# Fitting a nanobody to thioredoxin

The site around thioredoxin's catalytic cysteines poses a mixed chemical problem. It presents a bulky tryptophan, whose ring favors nonpolar company, beside loops whose backbones offer hydrogen bonds.

Target sequence: MVKHINQDEFEKEVLNEEGVVVVDFFATWCGPCKMLAPVLDEVQDEMKNVKIVKIDIDENSDKAYEYGVKNIPTIKIFKNGEEITTNVGFVPKNLLKEMIEKTL

Starting nanobody: QLQLVESGGGLVQAGGSMRLSCAASGSIGGYAMGWHRQAPGKQRELVAAIFGEFRSYDDSVKGRFTISRDNTKNTVYLQMNSLKVEDTAVYYCARMSKKTSPVDYWGQGTQVTVSS

Backbone model:
């Protein structure tokens, strides 16, 4: 199950993590975000060499603004603390896996 | 009781544009607002939603539709560009729960018909 983090945990869980971290910026009122949630769970189960986390923008808006998030869901992929890729909107499982694989 | 009144619908040719408006009878600040649509024979689906500075769009309309709001006028808008025949539907304005849907209030709907 994909871990929910808050903005106080972001440095530890994302920026200071070696390897690939996938961050989903979401909100509970967001339809495509709800569709993406099970996709993230499936990808995390299938890819043990990546860390996937979610951050609720309604409770963590300052962090969302810091990374320029306006449209949700937004997926950002970090590698060794460096932002590599951004996808705005829903992404199906196969495409998400391909995006992650390109960063490994 | 909050009332939501949609306007701006009508007939438009494919490739055209249309702007829908939703006037609320009371304050909509502090609430997520959305546009849903229902095509003939289909279930009602959320098309776009807005809360504060954040927006969400169904994949079928991403890049073509823009949701916005003016809280001083208690009005929500849906700008629809590059319209397709499959966008034909009744469009409903809705006030949504911040936590976990469902919709608190529905408008009466406005018909959008896109002809080829």
């Amino acid at each position: 199950m994909v871990k929910h983090i808050n903005q106080d945990e972001f440095e530890k869980e994302v920026l200071n993590e070696e390897g690939v971290v996938v961050v989903d910026f979401f909100a509970t009122w967001c339809g495509p975000c709800k569709m993406l949630a099970p996709v993230l769970d499936e990808v995390q189960d299938e890819m043990k060499n990546v860390k996937i986390v979610k951050i609720d923008i309604d409770e963590n808006s300052d962090k969302a603004y810091e990374y320029g998030v306006k449209n949700i869901p937004t997926i950002k992929i970090f590698k060794n603390g460096e932002e590599i890729t951004t996808n705005v909107g829903f992404v199906p499982k196969n495409l998400l896996k391909e995006m992650i694989e390109k960063t490994l | 009781q909050l009332q939501l009144v949609e306007s701006g619908g009508g007939l438009v040719q494919a490739g055209g544009s249309m702007r829908l408006s939703c006037a609320a009878s009371g304050s909509i600040g502090g609430y997520a607002m959305g546009w849903h649509r229902q095509a003939p024979g289909k279930q009602r689906e959320l098309v776009a939603a807005i809360f504060g500075e954040f927006r969400s769009y169904d994949d079928s309309v991403k890049g073509r539709f823009t949701i916005s709001r003016d809280n001083t006028k208690n009005t929500v808008y849906l700008q629809m560009n590059s319209l397709k025949v499959e966008d034909t539907a009744v469009y409903y304005c809705a006030r949504m729960s911040k936590k976990t849907s469902p919709v608190d209030y529905w408008g009466q709907g406005t018909q959008v018909t896109v002809s080829s």

Every structure and outcome here is computed, not measured. Numbering is sequential along each chain, without an antibody scheme.

Initially, binder A32 in CDR1 and A49, F51 and F54 in CDR2 surround target W29. Binder R55 and S56 hydrogen-bond to the target's K70–I72 loop, while CDR3 reaches target T28 and K34. Each design is made from, and compared with, the best so far: the incumbent.

## Design 1

What follows from S56→G + Y57→E in CDR2?

The design ranks far worse and cannot be placed reliably. Binder S56 normally rests against target C30 and hydrogen-bonds to the backbone of I72, whereas binder Y57 only grazes the site. Losing the serine hydroxyl is a plausible cause, though the added charge may contribute.

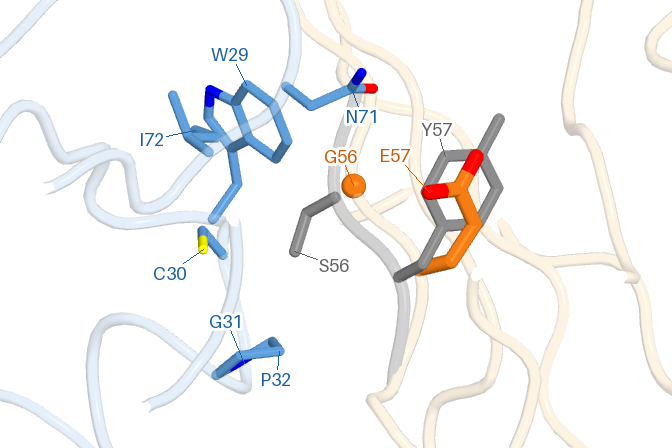
S56→G + Y57→E laid onto the incumbent's pose, with old side chains gray, new ones orange, and target residues including C30, N71 and I72 blue. Here and below, any dashes link polar atoms that lie close in one sampled model; the discussion ignores those that don't recur across predictions.

## Design 2

How does S56→V + K98→Q fare?

It is predicted to bind far worse, with no dependable arrangement. Valine cannot supply serine's side-chain hydrogen bond. In CDR3, K98 bonds to target T28 through its backbone, which glutamine shares, so suspicion falls more on the valine.

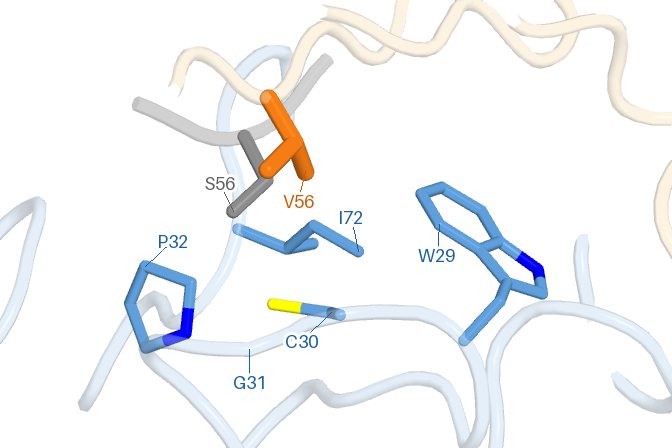
S56→V beside target C30, P32 and I72.

## Design 3

What does E53→D + R55→T do in CDR2?

The modelled interface improves, and this becomes the incumbent. Binder E53 merely brushes target Y65 and K70, but the shorter aspartate hydrogen-bonds to Y65. Threonine keeps arginine's backbone pairing with target K70 and I72 and adds a hydrogen bond to N71. Short polar groups seem well matched here, although neither mutation is tested alone.

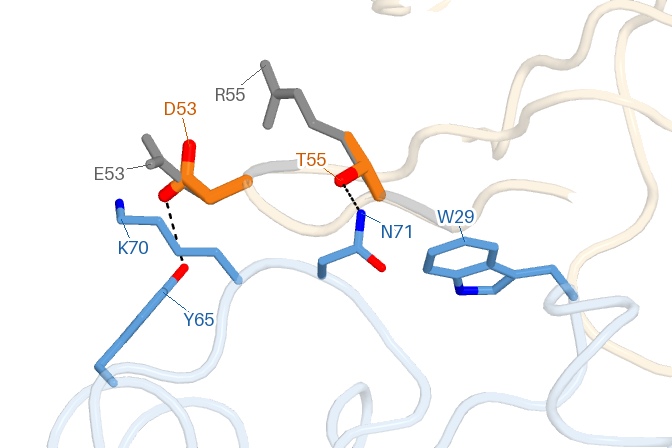
E53→D + R55→T with target Y65, K70 and N71.

## Design 4

Where does F54→D + K99→Q rank?

It ranks worse, and the pose changes. Binder F54 nestles among target W29, I57, S61, A64, Y65, V69 and K70, whereas the aspartate ends up against target K93 and N94, bonding to their backbone. The largely nonpolar pocket probably disfavors a charge. Binder K99 has no stable contact in this incumbent, and glutamine only skims target V88.

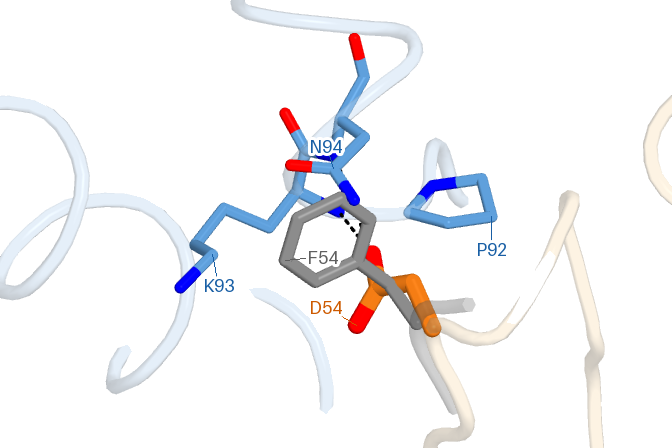
F54→D near target P92, K93 and N94, with the old binder laid onto the new pose.

## Design 5

How does the interface respond to S101→G + P102→E in CDR3?

The modelled interaction gets far stronger, so both mutations carry forward. Neither old residue holds a steady contact in the preceding incumbent. Glycine only grazes target T28, W29 and K34, and glutamate finds no lasting partner. The gains lie next door, where the backbones of binder K99 and T100 bond to target T28 and K34, respectively. Adding glycine, removing proline or both may let the loop settle.

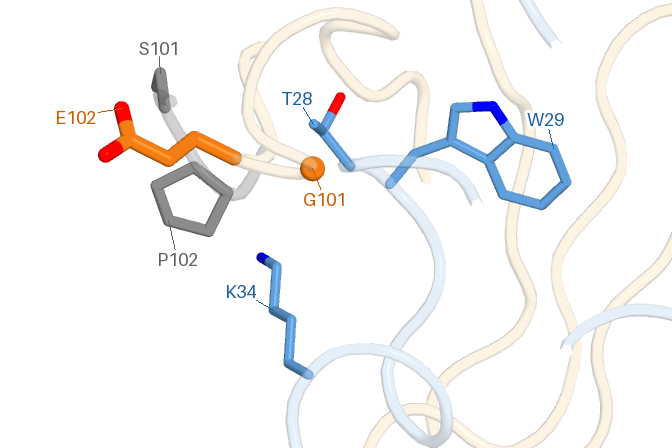
S101→G + P102→E near target T28, W29 and K34, with the old binder laid onto the new pose.

## Design 6

What comes of binder D58→K + G101→P?

The modelled interface deteriorates sharply, leaving the pose uncertain. Binder D58 in CDR2 only brushes target P32, and binder G101 also makes little contact. Proline may restrict the CDR3 backbone, but the charge reversal could matter too.

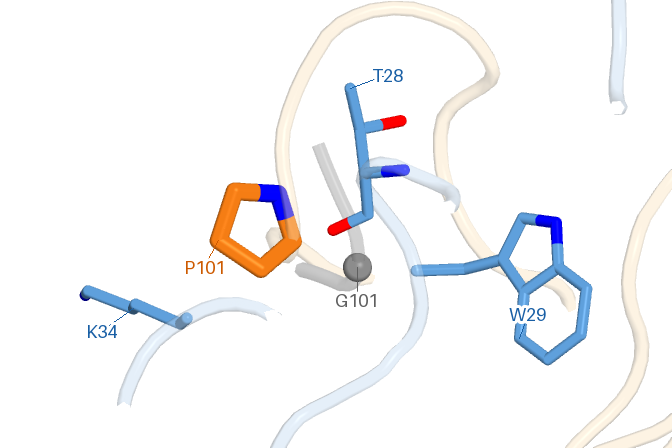
G101→P beside target T28, W29 and K34.

## Design 7

How does D53→I + F54→L compare?

This pair ranks far worse. Isoleucine forfeits the hydrogen bond to target Y65 and scarcely reaches K70. Leucine keeps target W29, I57 and K70 and adds I72, but loses S61, A64, Y65 and V69. Hydrophobicity alone seems a poor substitute for the ring's shape.

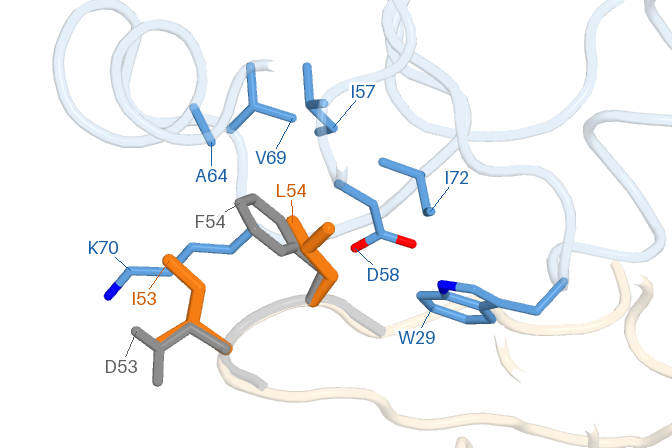
D53→I + F54→L among target W29, I57, A64, K70 and I72.

## Design 8

What is the effect of A32→F + G101→L?

Predicted binding is far worse, and no credible pose emerges. Binder A32 lies against target W29, with binder G101 close to the same ring. Enlarging both plausibly crowds the tryptophan, though their effects cannot be separated.

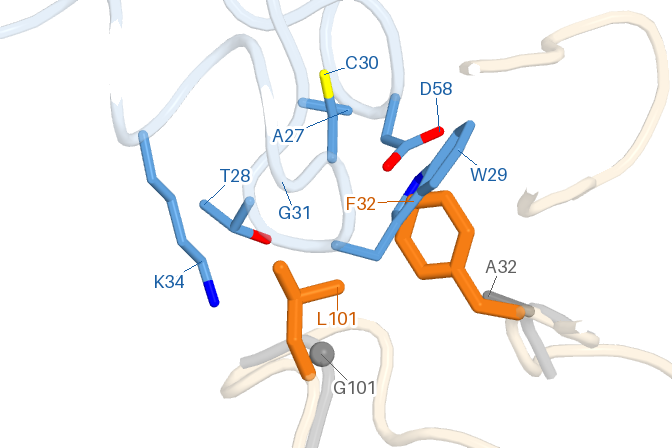
A32→F + G101→L laid onto the incumbent's pose near target T28, W29 and K34.

## Design 9

What happens with F51→P + S56→I?

The modelled interaction gets much weaker. Proline retains contact with target W29 but loses target D58. Isoleucine touches target W29 and C30 without serine's bond to I72. Elsewhere, binder F54 trades target W29 for I72, and binder K98 and K99 release target T28, with K98 bonding to W29 instead. A disturbance in CDR2 apparently spreads to CDR3.

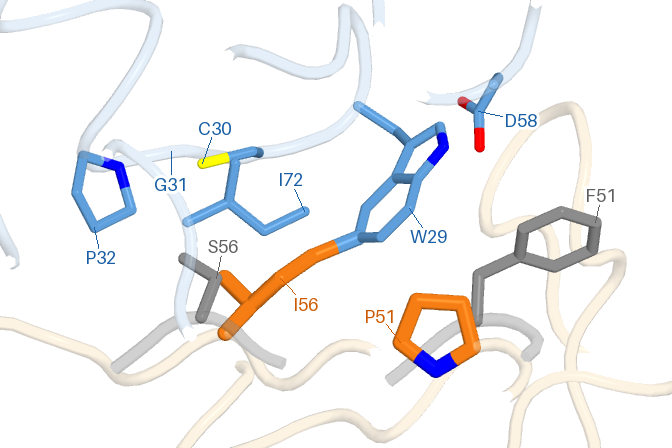
F51→P + S56→I with target W29, C30, D58 and I72.

## Design 10

How does A49→R + F51→H turn out?

It ranks far worse, without a trustworthy pose. Both original CDR2 side chains give target W29 a nonpolar surface. A long, charged arginine and a more polar ring probably spoil that fit.

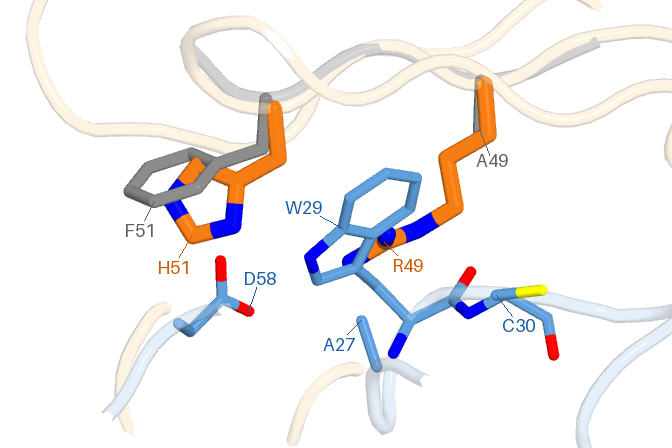
A49→R + F51→H laid onto the incumbent's pose near target W29 and D58.

## Design 11

Where does S56→V + K98→N stand?

The design is predicted to bind far worse, and its placement is unresolved. As in design 2, valine removes the hydroxyl that reaches target I72, and its branch may crowd target C30. Binder K98, a partner of target T28, again changes too, so the cause is not isolated.

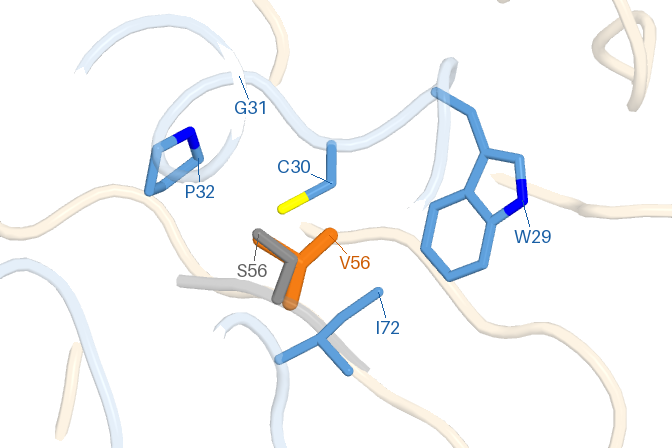
S56→V near target W29, C30 and I72.

## Design 12

What results from S56→D + T100→Y?

The modelled interface deteriorates severely, with no reliable geometry. Aspartate is polar, but it ordinarily cannot donate a side-chain hydrogen bond, as serine may to target I72. Tyrosine adds bulk where the CDR3 backbone meets target K34. Either could be responsible.

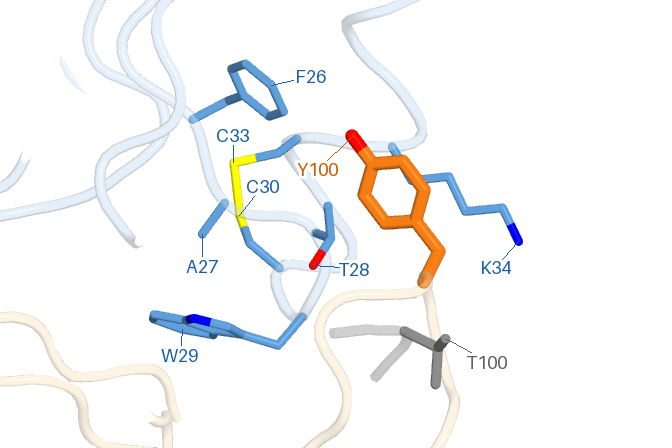
T100→Y near target T28, W29, C33 and K34.

## Design 13

How does binder D58→N + S97→Y rank?

It ranks about the same, and the incumbent stays. Before and after, binder position 58 only skims target P32, and CDR3 position 97 only skims target W29. Such marginal positions apparently have room for a lost charge or a larger side chain.

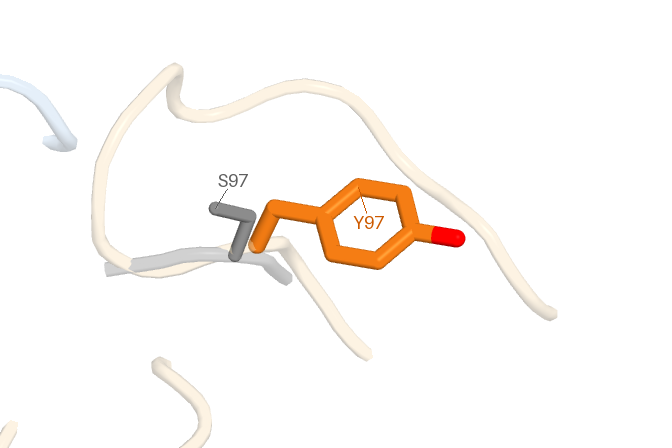
S97→Y, with no target residue close enough to be drawn.

## Design 14

What does F54→Y + T100→I bring?

The modelled interaction becomes far weaker, and the pose is in doubt. Tyrosine adds a hydroxyl that the pocket around target I57 and A64 may not accommodate. Isoleucine could also disturb the backbone bond from binder position 100 to target K34.

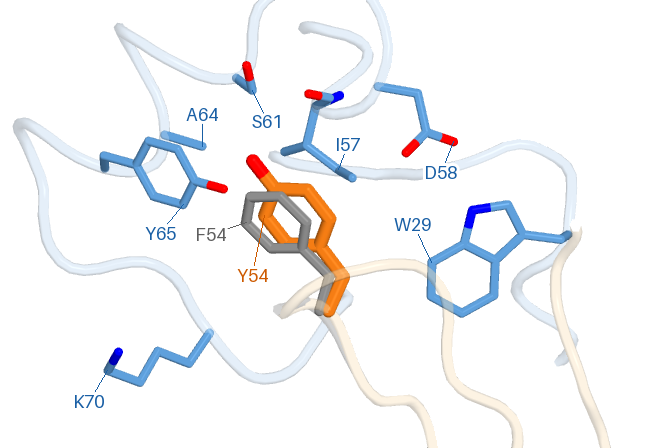
F54→Y laid onto the incumbent's pose among target W29, I57, A64 and Y65.

## Design 15

What about K98→N + K99→S in CDR3?

The design ranks worse. Both backbone bonds to target T28 survive, and binder S56 even gains packing against target I72, so the contacts do not explain the decline. Asparagine's retained bond does suggest that valine is the larger burden in design 11.

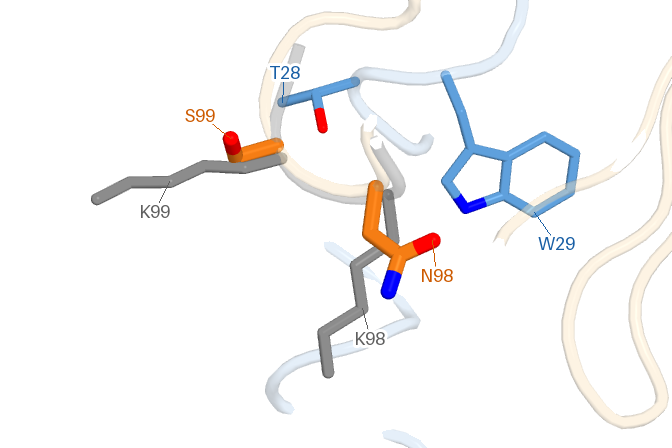
K98→N + K99→S beside target T28 and W29.

## Design 16

How does K98→W + T100→E perform?

It is predicted to bind far worse, with no convincing placement. The original residues bond to target T28 and K34 through their backbones. Added bulk and a shift toward negative charge may alter how the loop presents those groups.

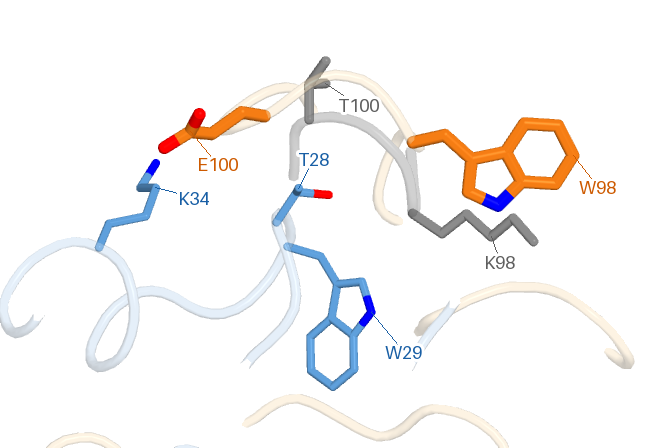
K98→W + T100→E with target T28, W29 and K34.

## Design 17

What follows from Y57→E + M96→L?

The modelled interface deteriorates. Binder Y57 lies against target N71, and glutamate replaces that packing with a hydrogen bond. CDR3 position 96 only grazes target W29 either way. Binder T55 gains a backbone bond to target N71, and binder S56 gains packing against target I72. Lost aromatic packing may outweigh these additions, but the contacts leave the cause open.

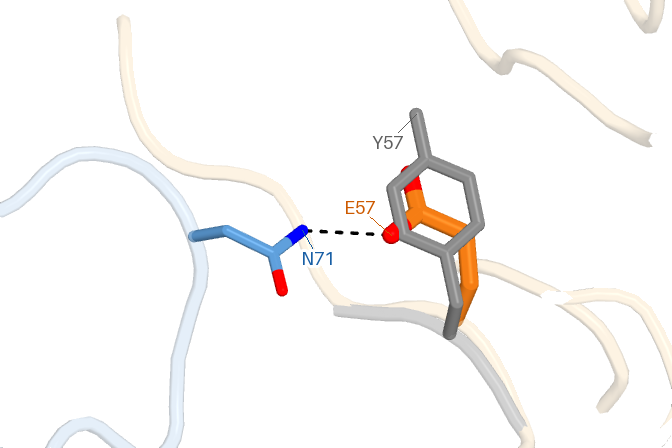
Y57→E beside target N71.

## What the predictions favor

Design 5 ranks best overall, far better than the start, and carries E53→D + R55→T + S101→G + P102→E.

Its sequence: QLQLVESGGGLVQAGGSMRLSCAASGSIGGYAMGWHRQAPGKQRELVAAIFGDFTSYDDSVKGRFTISRDNTKNTVYLQMNSLKVEDTAVYYCARMSKKTGEVDYWGQGTQVTVSS

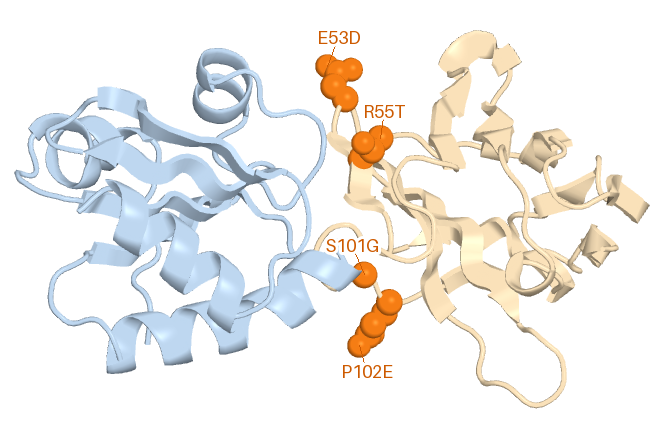
The whole final complex, with the target pale blue, the binder pale orange, and side chains that differ from the start as orange spheres.

This confidently modelled interface centers on target W29. The predictions favor enclosing it with small side chains at binder positions 32 and 49 and phenylalanines at 51 and 54, the latter filling the neighboring pocket.

Alongside, they favor short polar binder residues: D53 for target Y65, T55 for the target's K70–I72 loop, and S56 for the backbone of target I72. Binder Y57 covers target N71, and framework K62 bonds to the backbone of target V88. In CDR3, the backbone of K98, K99 and T100 holds target T28 and K34, apparently helped by the binder's G101 and E102 pair.

Because mutations come in pairs, rules for single positions remain inferences. The predictions argue against crowding target W29, replacing binder F54 or S56, or putting a rigid or bulky residue at binder position 101. Even the CDR3 residues that bond through their backbones are not freely interchangeable, whereas binder positions 58 and 97 appear more forgiving.